# Designing a minibinder for the GIY-YIG domain of UvrC

A phenylalanine on a helix, close to a β-strand, is the landmark of this site on the GIY-YIG domain of UvrABC system protein C from Methanococcoides burtonii. The binder is a 67-residue miniprotein. Every structure and binding outcome described here is computed, not measured.

Target sequence: ELPGVYLMKDISDNIIYIGKAKSLKKRVSQYFQSSKNHSSKTRAMVRKIADVDYIVTESEVAALILEANLVKKNRPHYNI

Starting binder: QFENDGNMRGVFRSENLIIYLIRNEDEPSTLMIIVKSKQKMYIHRVPADISEKEVEKTVEELVEKYQ

Folding the sequences together gives this model.
Amino acid sequence: ELPGVYLMKDISDNIIYIGKAKSLKKRVSQYFQSSKNHSSKTRAMVRKIADVDYIVTESEVAALILEANLVKKNRPHYNI
Amino acid sequence: QFENDGNMRGVFRSENLIIYLIRNEDEPSTLMIIVKSKQKMYIHRVPADISEKEVEKTVEELVEKYQ
């Protein structure tokens, strides 16, 4: 139940989505359990996820800043 | 088995590794084997019609690989 940033990666190790959460493990697991409320774009993304890296941060504010910087640097397909 | 919650079933747990099986209606031809460790989660997809014995073998292989 730690705040931070998650990096969703496809089979080729490309970062395809970056997000932040108050509870990293709970948020990421929900993507795989409850697909009925997902948009078509989100469902397409979930089918491509091969792994997820987590970066724990010391606060939600730190997670917000880190997420913004990583999105700017990487421009993942599903963040647009 | 542990933590049976809807379409998700826990099938292995140690201090450093947890493995779940997930069957999702949106991907009915696929069984997802979720491997959770400290800083990473791996998603291993296999055909949904795989036998229970083959699932057990795959889980054992993943435990050895990531433990």

At the start, the binder's fourth strand pairs with the backbone of target Ala50, Val52 and Tyr54, while binder Ile22, Met41 and Ile43 gather around target Phe32. Each variant is made from the running best and compared with it, and only improvements are carried forward.

## 1. What do I22V and I43F do together?

They are predicted to diminish binding greatly. Both binder isoleucines rest against target Phe32 beforehand, and afterwards the binder cannot be placed reliably. Shrinking one and enlarging the other may spoil the fit around that ring.

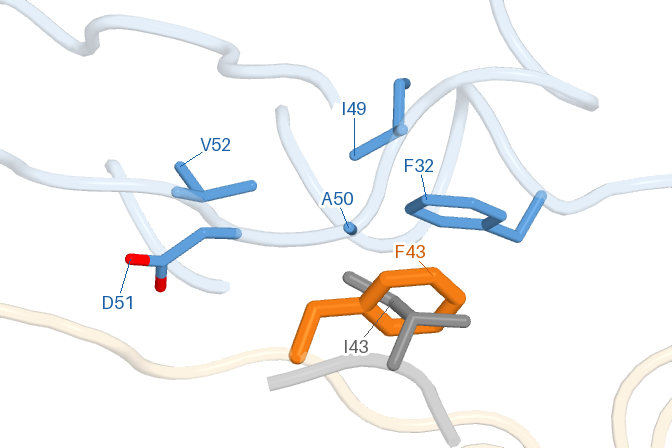
I43F near target Phe32 and Ala50, with the old side chain gray, the new one orange and target residues blue. Dashes in these pictures mark polar contacts in a single prediction; the text counts only contacts that most of the models share.

## 2. How does Y42N fare?

Predicted binding is about the same. On the fourth strand, binder Asn42 hydrogen-bonds to target Asp51, which the tyrosine only grazes. Losses elsewhere, including binder Asn24's bond to the backbone of target Phe32, may offset the gain.

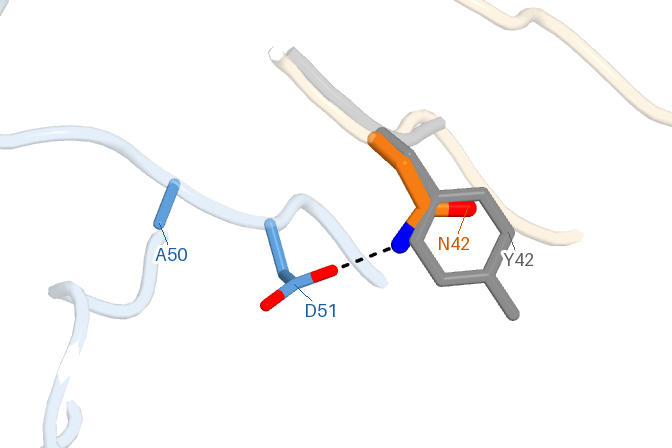
Y42N beside target Ala50 and Asp51.

## 3. What follows from N24H, E27R and K38Y?

This variant is far less likely to bind, by the model, and has no dependable pose. Before these loop changes, binder Asn24 bonds to the target backbone, Glu27 lies against target Arg47, and Lys38 makes little contact. Two facing arginines could repel, but that change is not tested alone.

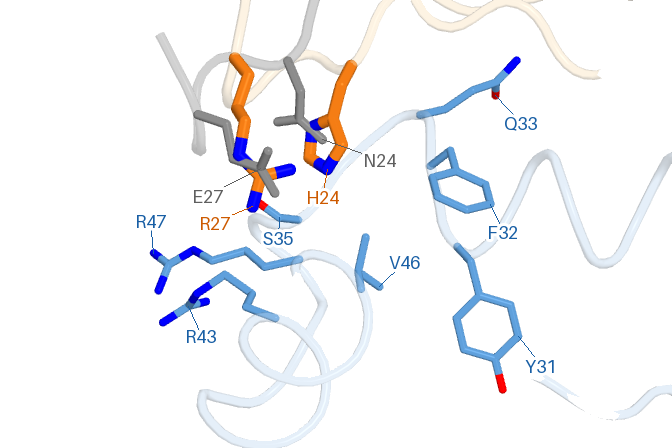
N24H and E27R near target Phe32, Ser35 and Arg47.

## 4. What happens with E27D and M41F?

The result is expected to be a much weaker binder, with its placement unresolved. Binder Met41 normally fits among target Val28, Phe32 and Tyr54, where a rigid ring may sit less easily than a flexible chain. Shortening binder Glu27 could also contribute.

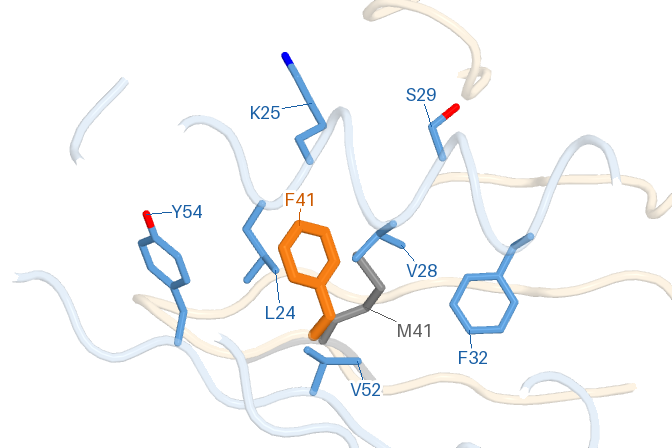
M41F among target Val28, Phe32 and Tyr54.

## 5. Do F2Y and D5E make a difference?

They are predicted to boost binding, and both enter the running best. Binder Asp5 only brushes target Gln33, whereas the longer Glu5 hydrogen-bonds to target Ser29 and makes a backbone bond with Gln33. That reach may help, though F2Y, which has no lasting target contact, cannot be ruled out.

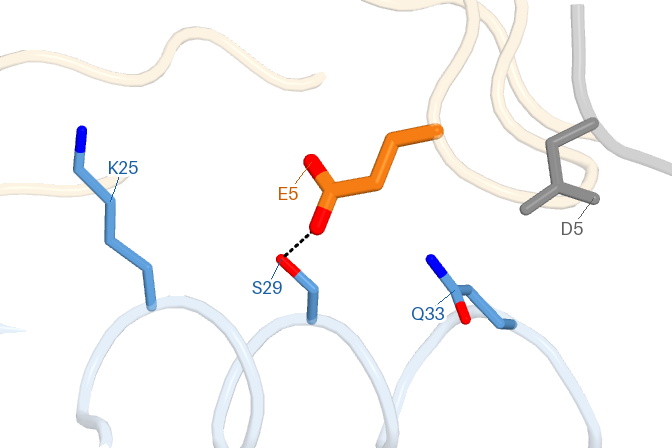
D5E near target Ser29 and Gln33, with the old binder laid onto the new pose.

## 6. What is the effect of E27I and I43R?

Binding is predicted to diminish sharply, and no reliable complex emerges. Binder Ile43 sits against target Phe32 and Ala50, a nonpolar patch that probably suits a charged arginine poorly. E27I also removes an acid beside target Arg47.

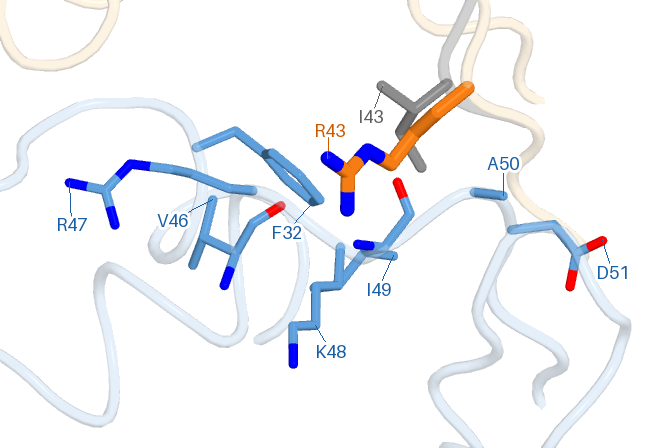
I43R near target Phe32 and Ala50, with the variant laid onto the earlier pose.

## 7. Does E64K matter?

The variant is about as likely to bind, by the model. Neither side chain at this position on the binder's helix keeps contact with the target, which may explain why the charge reversal is tolerated.

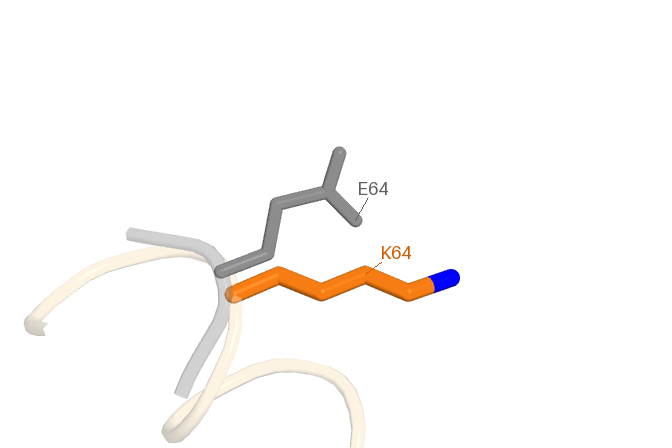
E64K, with no target residue close enough to be drawn.

## 8. Where do E5S, E27D and Q39F lead?

They give what is expected to be a weaker binder. Binder Phe39 keeps the backbone pairing with target Tyr54 and adds contact with target Val56. However, binder Ser5 loses the bonds to target Ser29 and Gln33, and binder Asp27 scarcely reaches target Arg47. The shorter loop side chains may cost more than the ring gains.

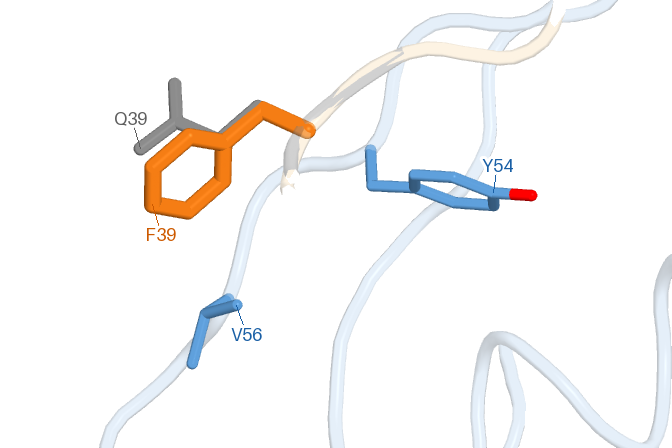
Q39F beside target Tyr54 and Val56.

## 9. How do M32W, K36H and K40M play out?

Together they are predicted to diminish binding. Binder Trp32 adds contact with target Val46, and binder His36 trades a hydrogen bond to target Ser29 for one to Tyr54. Replacing binder Lys40 removes salt bridges to target Asp51 and Asp53, a plausible cause, though not an isolated one.

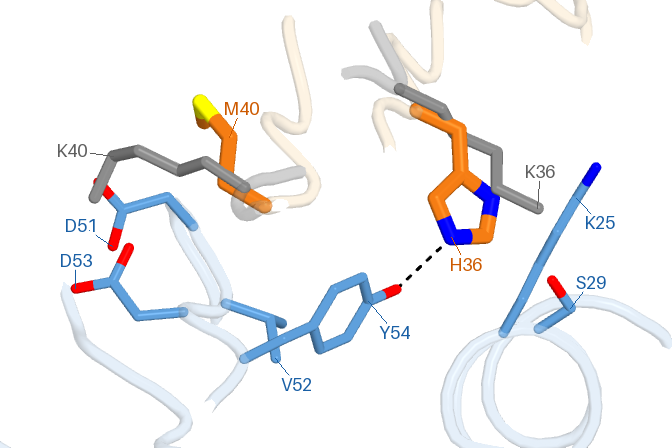
K40M and K36H near target Ser29, Asp51, Asp53 and Tyr54.

## 10. What comes of N24K and D26E?

By the model, binding becomes far less likely, and the pose is uncertain. In the running best, binder Asp26 hydrogen-bonds to target Ser35 and forms a salt bridge with target Arg43. A longer acid may upset that geometry, or the new lysine in the same loop may be unwelcome near the arginine.

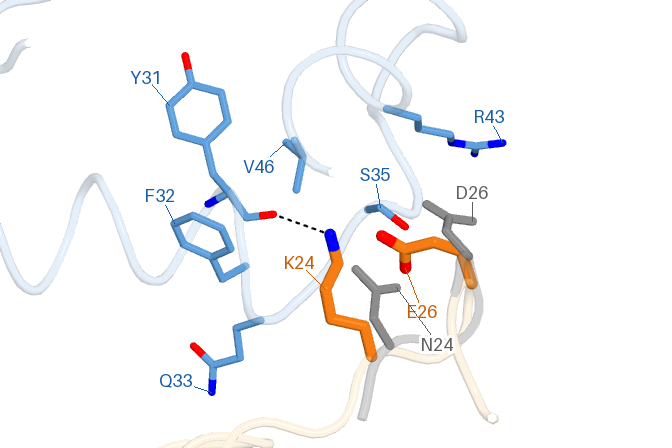
D26E and N24K near target Phe32, Ser35 and Arg43.

## 11. What does I22T do?

It yields what is expected to be a stronger binder, the new running best. On the second strand, binder Thr22 settles against target Gln33, which the isoleucine by now only skims. The pose shifts, bringing target Lys25 into a salt bridge with binder Glu3 and a hydrogen bond with binder Tyr20, while binder Glu5 releases target Ser29. The gain may owe more to this rearrangement than to threonine's own contact.

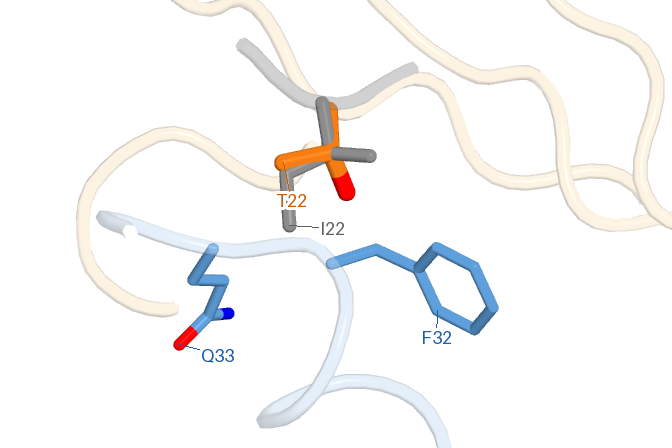
I22T near target Phe32 and Gln33, with the old binder laid onto the new pose.

## 12. How does the design respond to M41L and Y42F?

Its predicted binding diminishes greatly. Binder Leu41 keeps the backbone pairing and touches target Val28 and Val52, but loses methionine's contacts with target Leu24 and Tyr54. Binder Phe42 leans on target Asp51 as tyrosine does, so leucine's shorter, branched shape is the likelier cause.

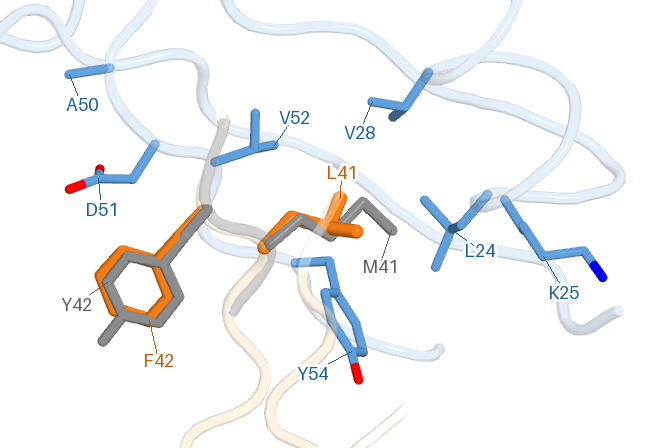
M41L and Y42F near target Leu24, Val28, Asp51 and Tyr54.

## 13. What about E15D, T22I and V59A?

These changes are predicted to boost binding, and all are carried forward. The restored binder Ile22 now meets target Ser29 and Phe32 as well as Gln33, so it may suit the shifted pose. Binder positions 15 and 59 make no lasting target contact, yet they alone separate this design from variant 5. The contacts do not explain their role.

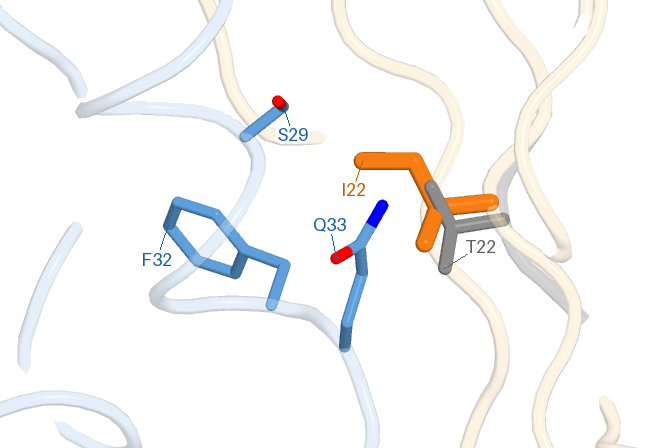
T22I beside target Ser29, Phe32 and Gln33.

## 14. What results from E5Y, M8S and Q39E?

A much weaker binder is expected, and no trustworthy pose is found. Binder Glu5 has only glancing contacts beforehand, but Met8 lies against target Lys25 and Ser29, and binder Gln39 against target Tyr54. Serine may leave a gap, or glutamate may be repelled by the target's acidic strand.

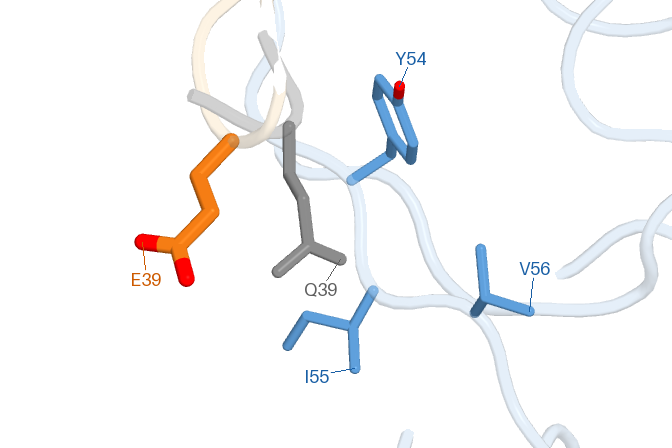
Q39E near target Tyr54 and Val56, with the variant laid onto the earlier pose.

## 15. How do E5Q, Q39S and M41F fare?

The variant is far less likely to bind, by the model, and its position is unclear. Binder Gln39 and Met41, both in contact with target Tyr54, are replaced together. As in variant 4, phenylalanine may be too bulky at position 41, though it again arrives with other changes.

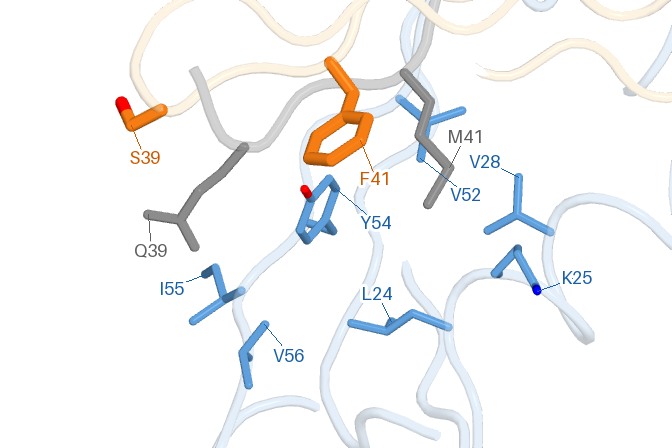
M41F and Q39S near target Val28 and Tyr54, with the variant laid onto the earlier pose.

## 16. Do K36R and Q39M alter the picture?

They leave predicted binding essentially unchanged. Binder Arg36, like the lysine, hardly reaches target Tyr54. Binder Met39 preserves glutamine's backbone bond and packing with that tyrosine, suggesting that the side-chain amide is dispensable.

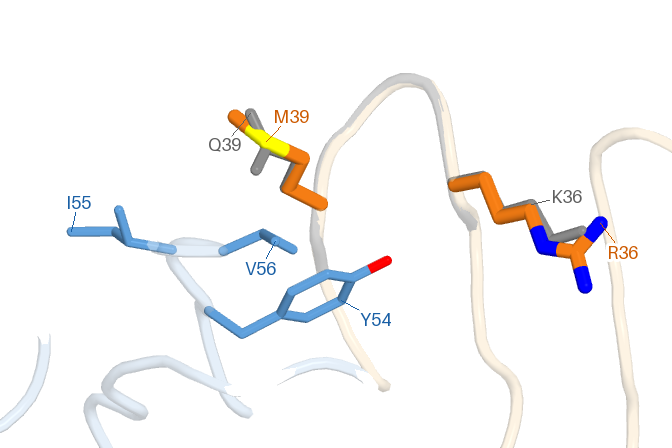
Q39M and K36R near target Tyr54 and Val56.

## 17. What is the outcome of M8G and R45S?

The pair is predicted to diminish binding. Glycine gives up binder Met8's packing against target Lys25 and Ser29. Serine appears too short to replace binder Arg45's hydrogen bonds to the backbone of target Val46 and Ile49. Either loss could be responsible.

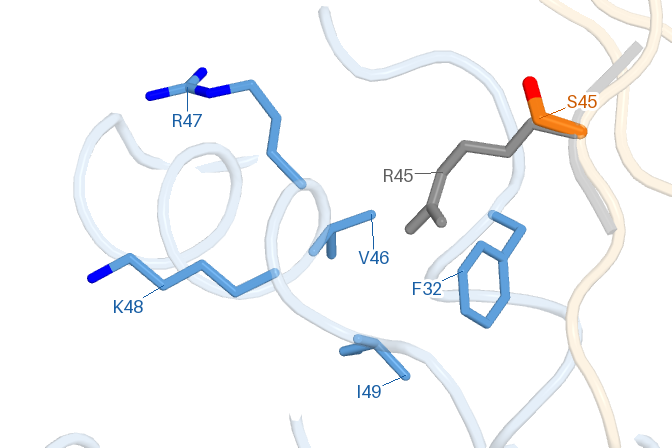
R45S near target Val46 and Ile49.

## 18. What does Y20E bring?

This variant is expected to be a far weaker binder. On the second strand, binder Tyr20 lies against target Lys25 and hydrogen-bonds to it. Glutamate holds no contact despite its complementary charge, and the pose shifts, with binder Met8 and Ile22 leaving target Ser29. The ring's reach and surface seem to matter more than charge.

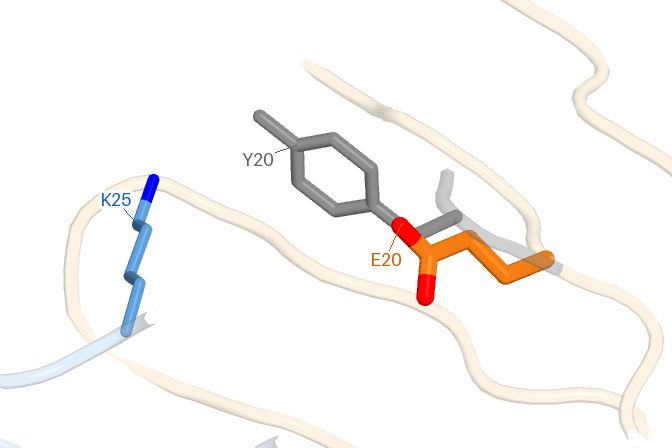
Y20E beside target Lys25.

## 19. What happens with E3S?

Predicted binding holds about level. Binder Glu3 no longer keeps the salt bridge to target Lys25 seen in variant 11, and serine makes no lasting contact either, so there is apparently little to lose.

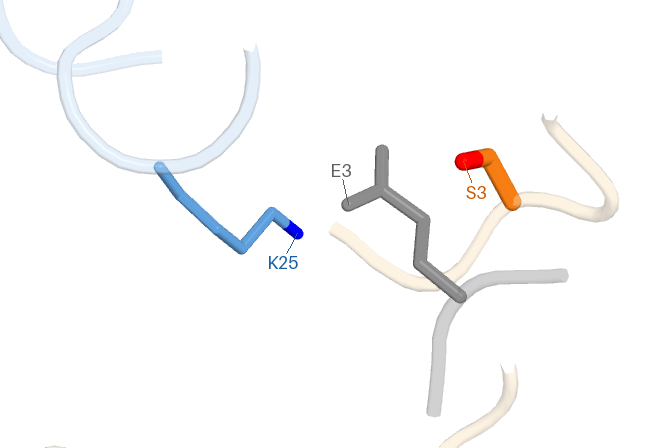
E3S near target Lys25.

## What does this target want from a binder?

The best design overall is variant 13, which carries F2Y, D5E, E15D and V59A, with position 22 back to isoleucine. It is expected to be a much stronger binder than the start, and its interface is modelled with confidence.

Final binder: QYENEGNMRGVFRSDNLIIYLIRNEDEPSTLMIIVKSKQKMYIHRVPADISEKEVEKTAEELVEKYQ

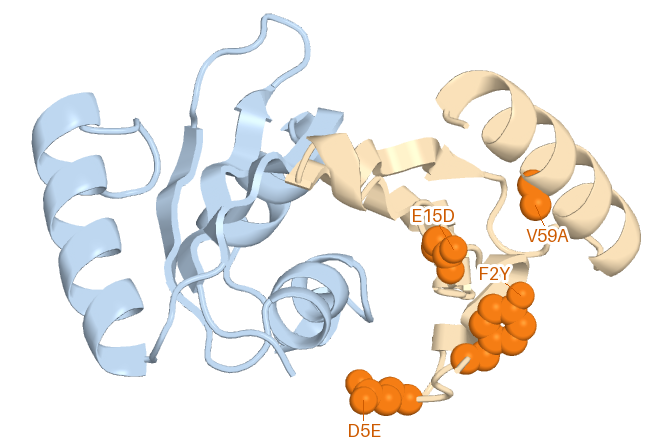
The final complex, with the target pale blue, the binder pale orange and the side chains that differ from the start as orange spheres.

The predictions favor a binder strand whose positions 39, 41 and 43 pair with the backbone of target Tyr54, Val52 and Ala50. Along it, they favor a flexible Met41 reaching target Leu24, Val28 and Tyr54, and a nonpolar Ile43 against target Phe32. Long basic side chains complete the strand, with Lys40 facing target Asp51 and Asp53, and Arg45 reaching the target backbone.

Against the target's helix, the clearest predicted preference is for binder Tyr20 over glutamate beside target Lys25. Binder Met8 and Ile22 add packing nearby, although threonine also serves at position 22.

The predictions disfavor rings or branching at binder position 41, bulk or charge at 43, trimming Met8 or Arg45, losing Lys40's charge, and reworking the loop from 24 to 27. These cautions come from combined changes, so each is less certain than the case for Tyr20.